# Designing an antibody Fv against a hotdog fold thioesterase

The target is a hotdog fold thioesterase from Alphaproteobacteria: MSRIADGRFPQPPMAGMLGFHLVEVGYGTALFEGVAGPAHLNALGGVHGGFALALVDSACGCAGHSTLAAGEAYTTVETKANLTRPIPTDGTPVQCTGTVVTRGRKLIVVEAKLTLPDGKVAAVGTSTLIVL

The starting Fv, with each chain numbered sequentially: VH: QVQLTESGPGLVAPSQSLSITCTVSGFSLTFYLDHWVRQPPGKGLEWLVVISKQGKELYNSALKSRLSISKDNSKSQVFLKMNSLQTDDTAMYYCARRYLFMYWGQGTTLTVSS VL: DIELTQSPATLSVTPGDSVSLSCRASQSIHVFIHWYQQKSHESPRLLIKYGEYLDSGIPSRFSGSGSGTDFTLSINSVETEDFGMYFCQQSYSLPYTFGGGTKLEIK

Predicted starting complex, target first:
Amino acid sequence: MSRIADGRFPQPPMAGMLGFHLVEVGYGTALFEGVAGPAHLNALGGVHGGFALALVDSACGCAGHSTLAAGEAYTTVETKANLTRPIPTDGTPVQCTGTVVTRGRKLIVVEAKLTLPDGKVAAVGTSTLIVL
Amino acid sequence: QVQLTESGPGLVAPSQSLSITCTVSGFSLTFYLDHWVRQPPGKGLEWLVVISKQGKELYNSALKSRLSISKDNSKSQVFLKMNSLQTDDTAMYYCARRYLFMYWGQGTTLTVSS
Amino acid sequence: DIELTQSPATLSVTPGDSVSLSCRASQSIHVFIHWYQQKSHESPRLLIKYGEYLDSGIPSRFSGSGSGTDFTLSINSVETEDFGMYFCQQSYSLPYTFGGGTKLEIK
Repeated sequence: MSRIADGRFPQPPMAGMLGFHLVEVGYGTALFEGVAGPAHLNALGGVHGGFALALVDSACGCAGHSTLAAGEAYTTVETKANLTRPIPTDGTPVQCTGTVVTRGRKLIVVEAKLTLPDGKVAAVGTSTLIVL
Repeated sequence: QVQLTESGPGLVAPSQSLSITCTVSGFSLTFYLDHWVRQPPGKGLEWLVVISKQGKELYNSALKSRLSISKDNSKSQVFLKMNSLQTDDTAMYYCARRYLFMYWGQGTTLTVSS
Repeated sequence: DIELTQSPATLSVTPGDSVSLSCRASQSIHVFIHWYQQKSHESPRLLIKYGEYLDSGIPSRFSGSGSGTDFTLSINSVETEDFGMYFCQQSYSLPYTFGGGTKLEIK
């Protein structure tokens, strides 16, 4: 069920622009990898929370998408992230995994975890998707 | 620290098959991709195949009919097989593991010669 | 697959010269490009990650620039230890392809 480089899951165009890309998709799972740089800084000199939130949203959306049957579509209703550690800007990448928790007929609940290379958590999040 | 070691037959006759083993040591990682890459003498790097930790495979389309990859996670080994060898398959063969960045083995030379 | 085209194929220089090596991608790969050095009979060594960030222990005479499709590796004042092959690799989309390489050799 893994879909590495599967044509069904091309790189989301916004992801590259934001500094991250899709690495792997499984059934109910997705992995993104990203790197923050100067363009991601907020006014206080830290990485903008929007970078982490966008990664969480993308990982959750892709993970939920991977559970859809032919002809099904979805839309995101809610994405939330708690930011727990700073994200580096020195070329150190981060990874974000999305994992479906509940795949109901109409609702898909997904959780995500953003990690540093040493395994420490920089963000946790959830997303709710509606099957259309 | 991840370390990779390739072992293979060295010299093989044309039309025969190749089997190369990559042994990986280091951290236990939650995600990684294992690659086979070759380099003909004096030439550039040619990607051959990748296998994920979960066993999903992606092959270089020009070589797909002749290649297979497999692994044994319990022994931390990755295997490359290539059929129908010809002299232009002579190259250094590397395994490499990508976890955020590429970690390379030292390579093993394959010579295909009568 | 994303094709990476490196130029020139060979640069012949004297130690102390400054050089630039080019890598062009067949489509935008944003910042997901990496540079490797390969000396004779050795495996590739990571130099530059994500187009501009030096890997640990890499001398500051190396630098990288570019985004999108056009990328440059620069070496300011080449030293004798810098001769060898230089490859770019993209990590934007599988398969993570390589450029054909640039050979940096002593004049």

All structures and effects on binding here are a model's predictions, presumably reasonable but never measured.

## The CDR3 loops and their neighbours

Problem 1. The first round changes Y to E at position H:99 (H: and L: mark the antibody's heavy and light chains; target residues have no prefix). The tyrosine hydrogen-bonds to the P117 backbone. Can glutamate stand in?

Solution. The change is predicted to impair binding, so the starting design remains the reference, the best so far. Glutamate only grazes E33 and Q95, probably lacking the reach and donor group for that bond.

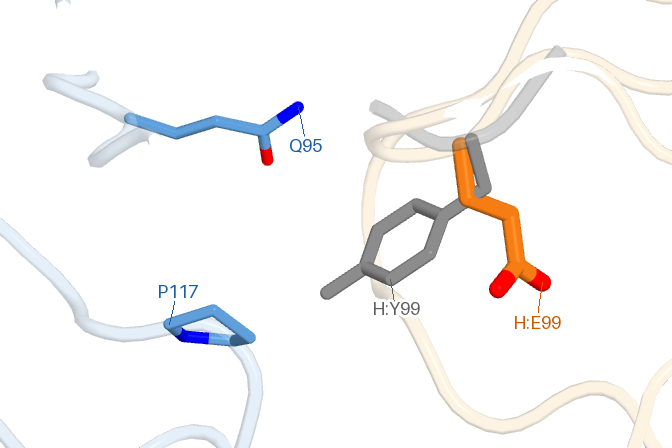
Y to E at H:99 near Q95 and P117, with the old side chain gray, the new one orange and target residues blue. Each close-up shows one of several predicted models, with close polar atoms joined by dashes; a bond that most other predictions lack is treated as absent in the text.

Problem 2. Change Y to K at H:99 and Y to V at L:92. The first tyrosine bonds to P117; the second lies against Q11 and H21, with backbone hydrogen bonds to both. What follows?

Solution. Binding is predicted to be severely impaired. No reliable pose emerges, and either lost ring could be responsible.

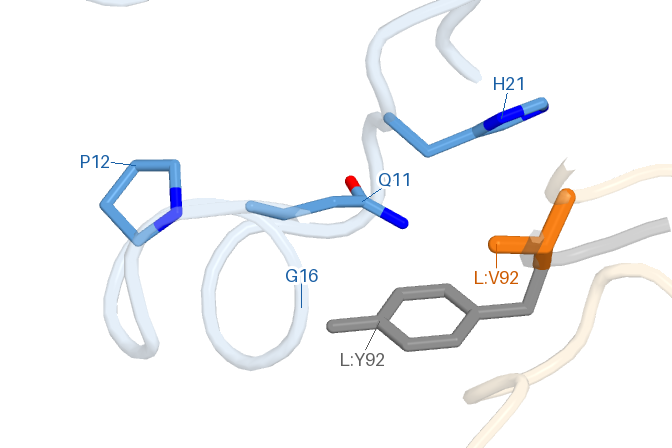
Y to V at L:92, with Q11, G16 and H21.

Problem 3. L:F32 rests on G19, F20 and H21. What does F to T do here?

Solution. This single change is predicted to impair binding greatly. Threonine scarcely reaches H21, while L:H30 loses M17 and L:Y92 loses its bond to H21. The ring probably both covers this patch and positions its neighbours.

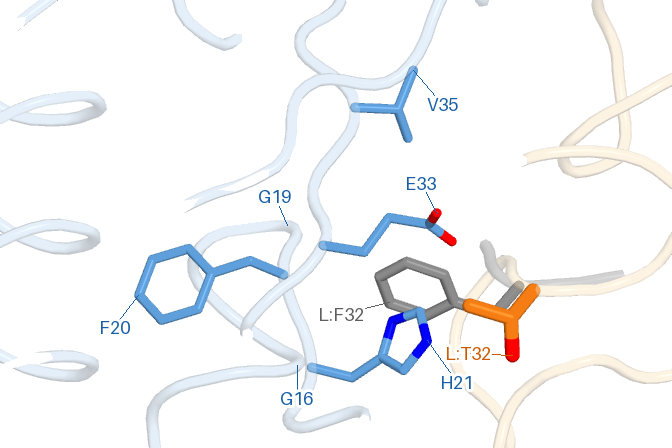
F to T at L:32, with G19, F20 and H21.

Problem 4. Change K to Y at H:56, which touches S2 and I4, and H to T at L:30, which touches G16 and M17 and bonds to the G16 backbone. How does the pair fare?

Solution. The model predicts strongly impaired binding. Without a dependable pose, contacts cannot explain why.

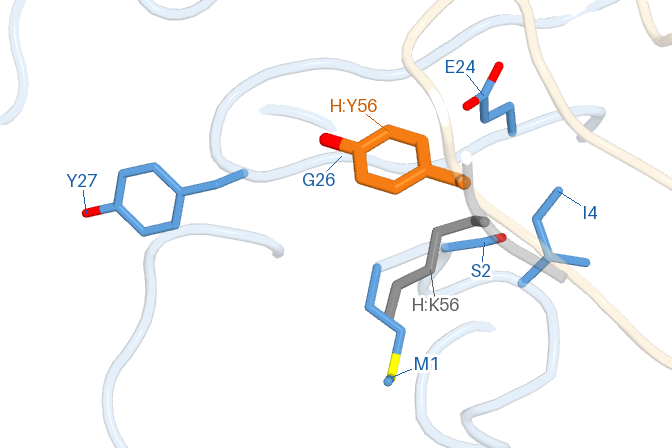
K to Y at H:56, with S2, I4 and E24.

Problem 5. Change H to Q at L:30, against G16 and M17, and Y to Q at L:53, against D90 and G91. Can amides replace rings?

Solution. Together they are predicted to impair binding sharply, and the pose becomes uncertain. Flexible glutamines may cover these loops less well than flat rings.

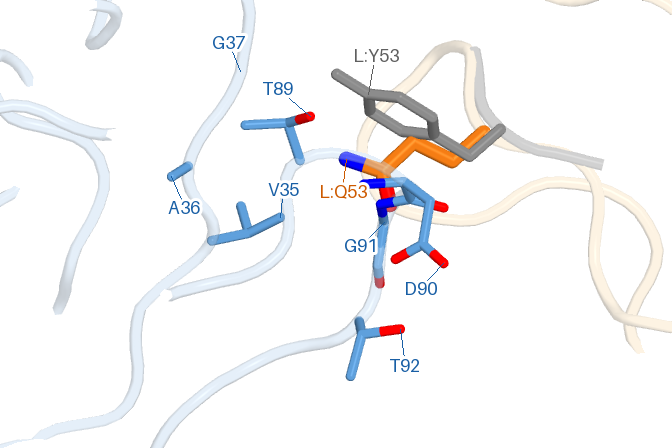
Y to Q at L:53, laid onto the reference pose near D90 and G91.

## The strand surface and bordering loops

Problem 6. Change F to N at H:31, which lies on V23, E24 and L31, and Q to N at H:54, which brushes E24. What happens?

Solution. The pair is predicted to improve binding and becomes the reference. H:N31 keeps L31 and adds packing and a backbone hydrogen bond with Q95, while H:N54 has no steady contact. H:Y99 now packs against Q95 and P117, and H:L100 against V94. The heavy chain may sit closer, though neither change is tested alone.

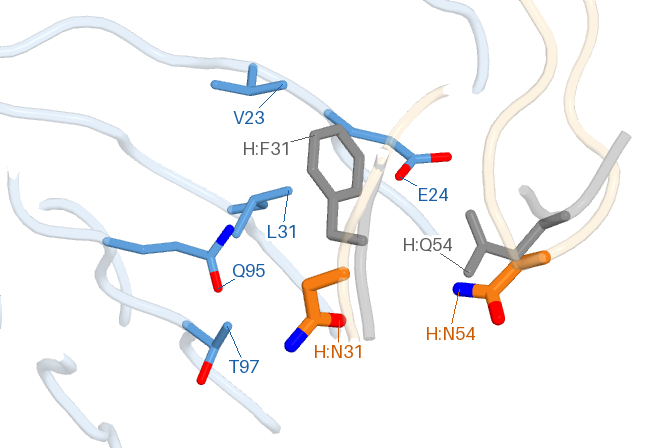
F to N at H:31 and Q to N at H:54, with E24, L31 and Q95.

Problem 7. Change Y to V at H:99, on Q95 and P117, and F to L at L:32, on G19, F20 and H21. Is being hydrophobic enough?

Solution. Predicted binding is badly impaired, with no trustworthy pose. As in rounds 1 and 3, ring size and shape may matter.

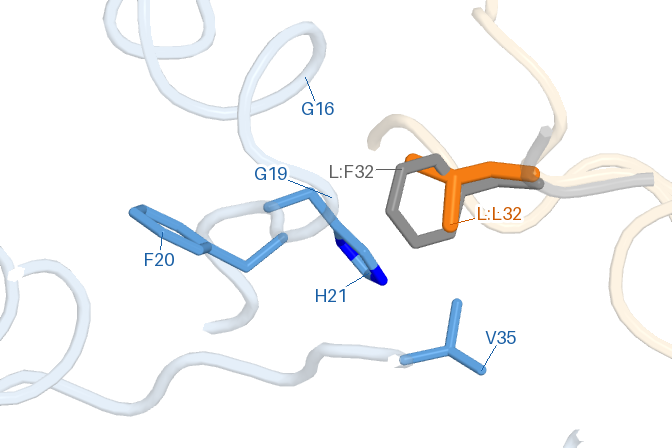
F to L at L:32, laid onto the reference pose near G19, F20 and H21.

Problem 8. Change Y to T at L:50, on V35 and P93, and Y to F at L:96, which skims H21 and V23. What results?

Solution. These changes are predicted to impair binding heavily. L:T50 retains only V35, and L:F96 has no steady contact. H:Y99 moves onto P93, while H:L100 loses its packing on E33, V94 and Q95, despite a new backbone bond to E33. Removing a ring from P93 may unsettle CDR-H3.

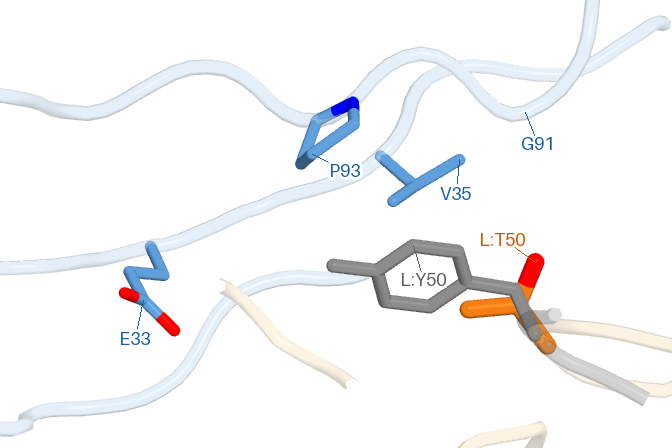
Y to T at L:50, with V35 and P93.

Problem 9. Change L to R at H:58, barely touching R8, and Y to F at L:92, on Q11 and H21. Does binding shift?

Solution. Predicted binding is essentially unchanged, and the reference stays. L:F92 keeps the packing and both backbone bonds, suggesting the hydroxyl is dispensable. H:R58 bonds to the D6 backbone and L:Y50 to E33, perhaps offsetting contacts lost with L31 and G16.

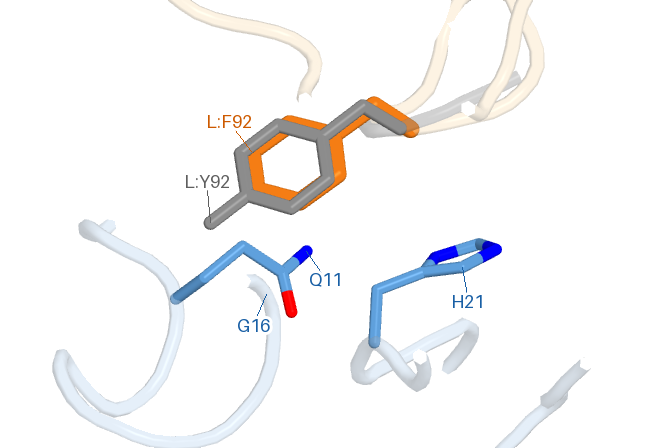
Y to F at L:92, with Q11 and H21.

Problem 10. Change L to I at H:100, which contacts E33, P93, V94, Q95 and P117, and H to Q at L:30, on G16 and M17. What is the effect?

Solution. Binding is predicted to be greatly impaired, and no pose is convincing. Isoleucine's earlier branch may fit poorly, but L:Q30 also appears in round 5 and could be the cause.

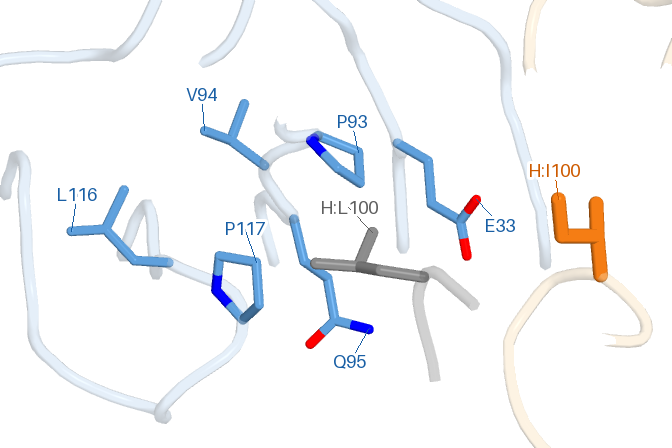
L to I at H:100, laid onto the reference pose near E33, P93, Q95 and P117.

## The target's N-terminal region and the interface rim

Problem 11. Change K to A at H:56, now just grazing E24, and H to Y at L:30, on G16 and M17. How does this compare?

Solution. Binding is predicted to improve, making this the reference. H:A56 nestles against S2, R3 and I4, perhaps because a methyl leaves them room. L:Y30 covers G16 and M17 without the hydrogen bond. L:Y50 gains G91, and L:Y92 loses its bond to Q11. The credit cannot be divided.

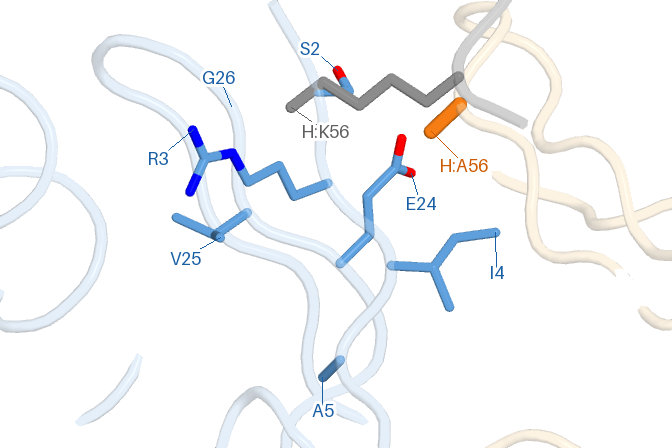
K to A at H:56, with S2, R3 and I4.

Problem 12. L:Y30 covers G16 and M17. What about Y to S?

Solution. Serine is predicted to impair binding. It bonds to the G16 backbone but loses M17, and L:K49 loses G91. Despite new bonds to P117 and E33 elsewhere, covering methionine appears to count for more.

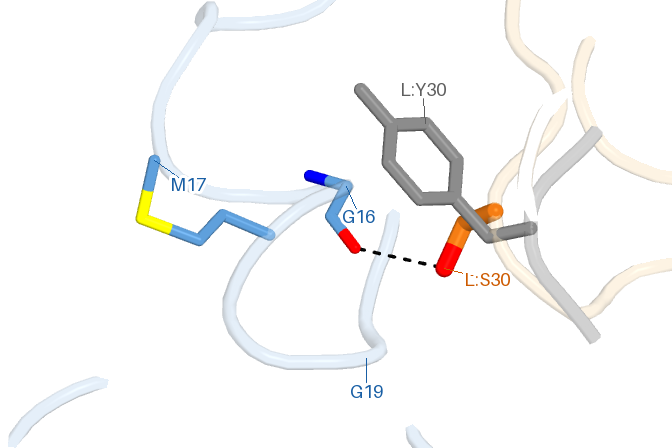
Y to S at L:30, with G16 and M17.

Problem 13. Change L to I at H:29, on D118, and Y to R at L:53, on D90 and G91. What should we expect?

Solution. The prediction is impaired binding. Both keep their contacts, H:I29 adds G119, and L:R53 bonds to the T89 backbone, so contacts do not explain the decline.

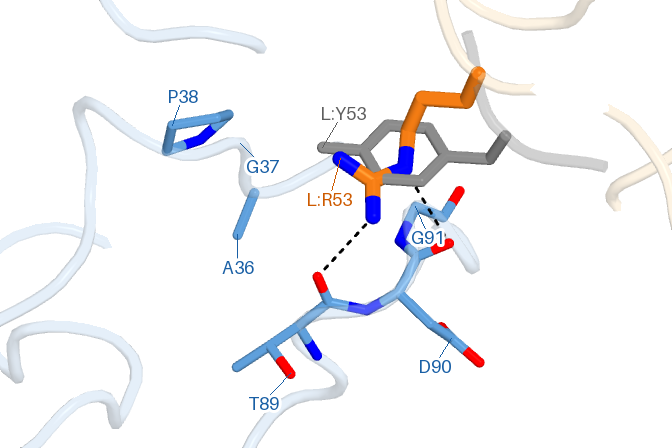
Y to R at L:53, with T89, D90 and G91.

Problem 14. Change L to N at H:58, now on I4 and D6, and Y to R at L:30, on G16 and M17. Do polar replacements suit these sites?

Solution. The pair is predicted to impair binding drastically, leaving no credible pose. Both may be poorer partners for the nonpolar I4 and M17.

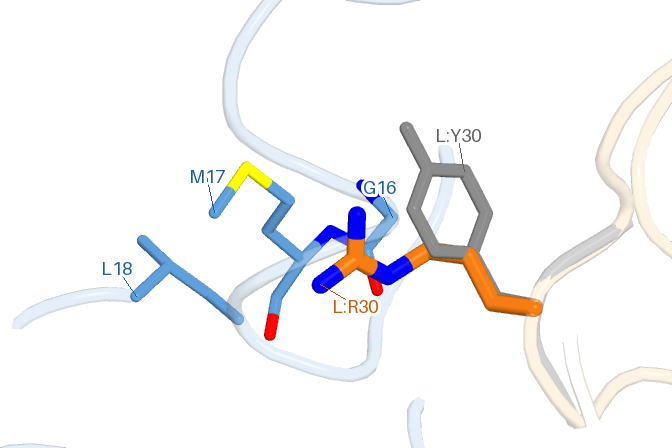
Y to R at L:30, laid onto the reference pose near G16 and M17.

Problem 15. L:L94 touches I4. What does L to N do?

Solution. Asparagine is predicted to improve binding and joins the reference. It still touches I4, which now also meets H:V50 and H:S52. The slightly smaller side chain may let I4 settle toward the heavy chain.

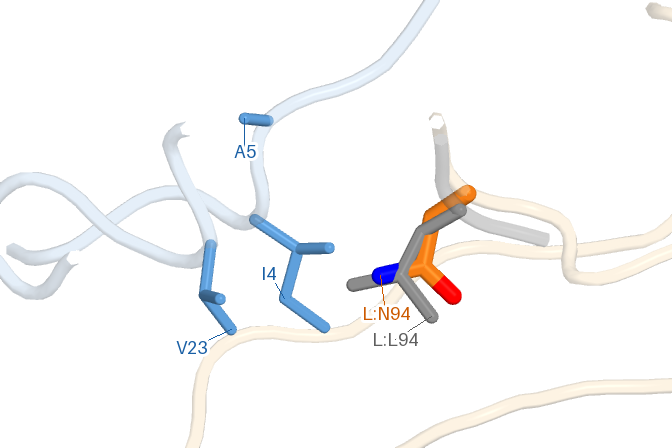
L to N at L:94, with I4, A5 and V23.

Problem 16. Change N to Y at H:31, which touches L31 and bonds to Q95, and S to D at L:93, which skims A5, D6 and G7. What is the verdict?

Solution. Predicted binding holds about level, so the reference stands. H:Y31 trades Q95 for V23 and a hydrogen bond to E24. L:D93 touches D6 and bonds to Q11. These gains may be offset as H:A56 loses S2 and L:K49 loses G91.

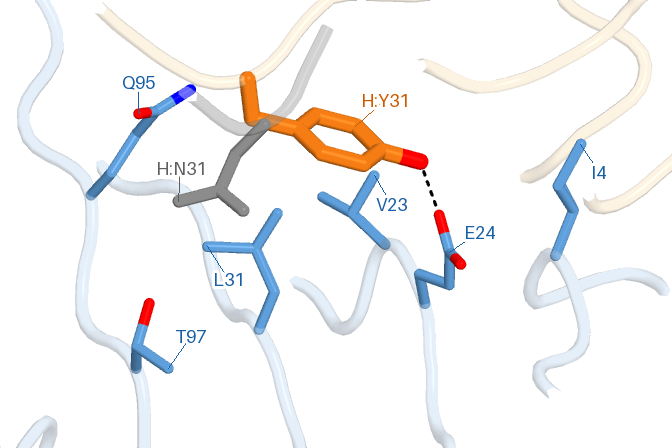
N to Y at H:31, with V23, E24, L31 and Q95.

## What this target wants

The best design, from round 15, carries H:N31, H:N54, H:A56, L:Y30 and L:N94, and is predicted to improve binding greatly over the start: VH: QVQLTESGPGLVAPSQSLSITCTVSGFSLTNYLDHWVRQPPGKGLEWLVVISKNGAELYNSALKSRLSISKDNSKSQVFLKMNSLQTDDTAMYYCARRYLFMYWGQGTTLTVSS VL: DIELTQSPATLSVTPGDSVSLSCRASQSIYVFIHWYQQKSHESPRLLIKYGEYLDSGIPSRFSGSGSGTDFTLSINSVETEDFGMYFCQQSYSNPYTFGGGTKLEIK

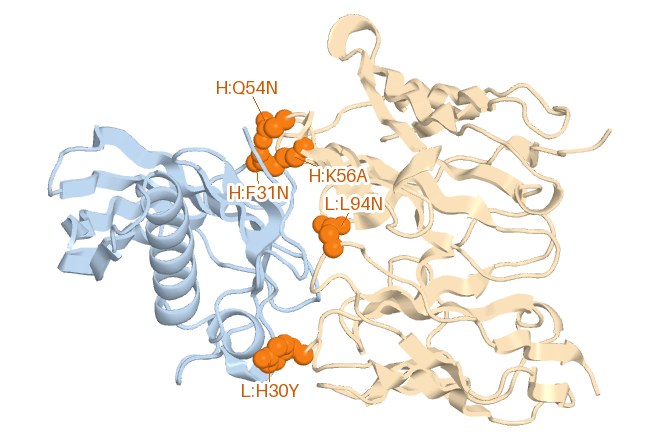
The final complex, target pale blue and binder pale orange, with changed side chains as orange spheres.

The predictions favor aromatic rings at L:32 over G19 to H21, at L:30 over G16 and M17, and at H:99 beside P117. Paired changes more tentatively support rings at L:50, L:53 and L:92, and leucine at H:100. H:R98 forms a salt bridge with E33 and H:F101 rests on P93, though neither is varied.

Around I4, the predictions favor compact side chains, asparagine at L:94 and probably alanine at H:56, alongside leucine at H:58. H:31 appears to accept asparagine or tyrosine. Avoid replacing the central rings with small or charged residues, and do not assume that an extra hydrogen bond repays lost packing.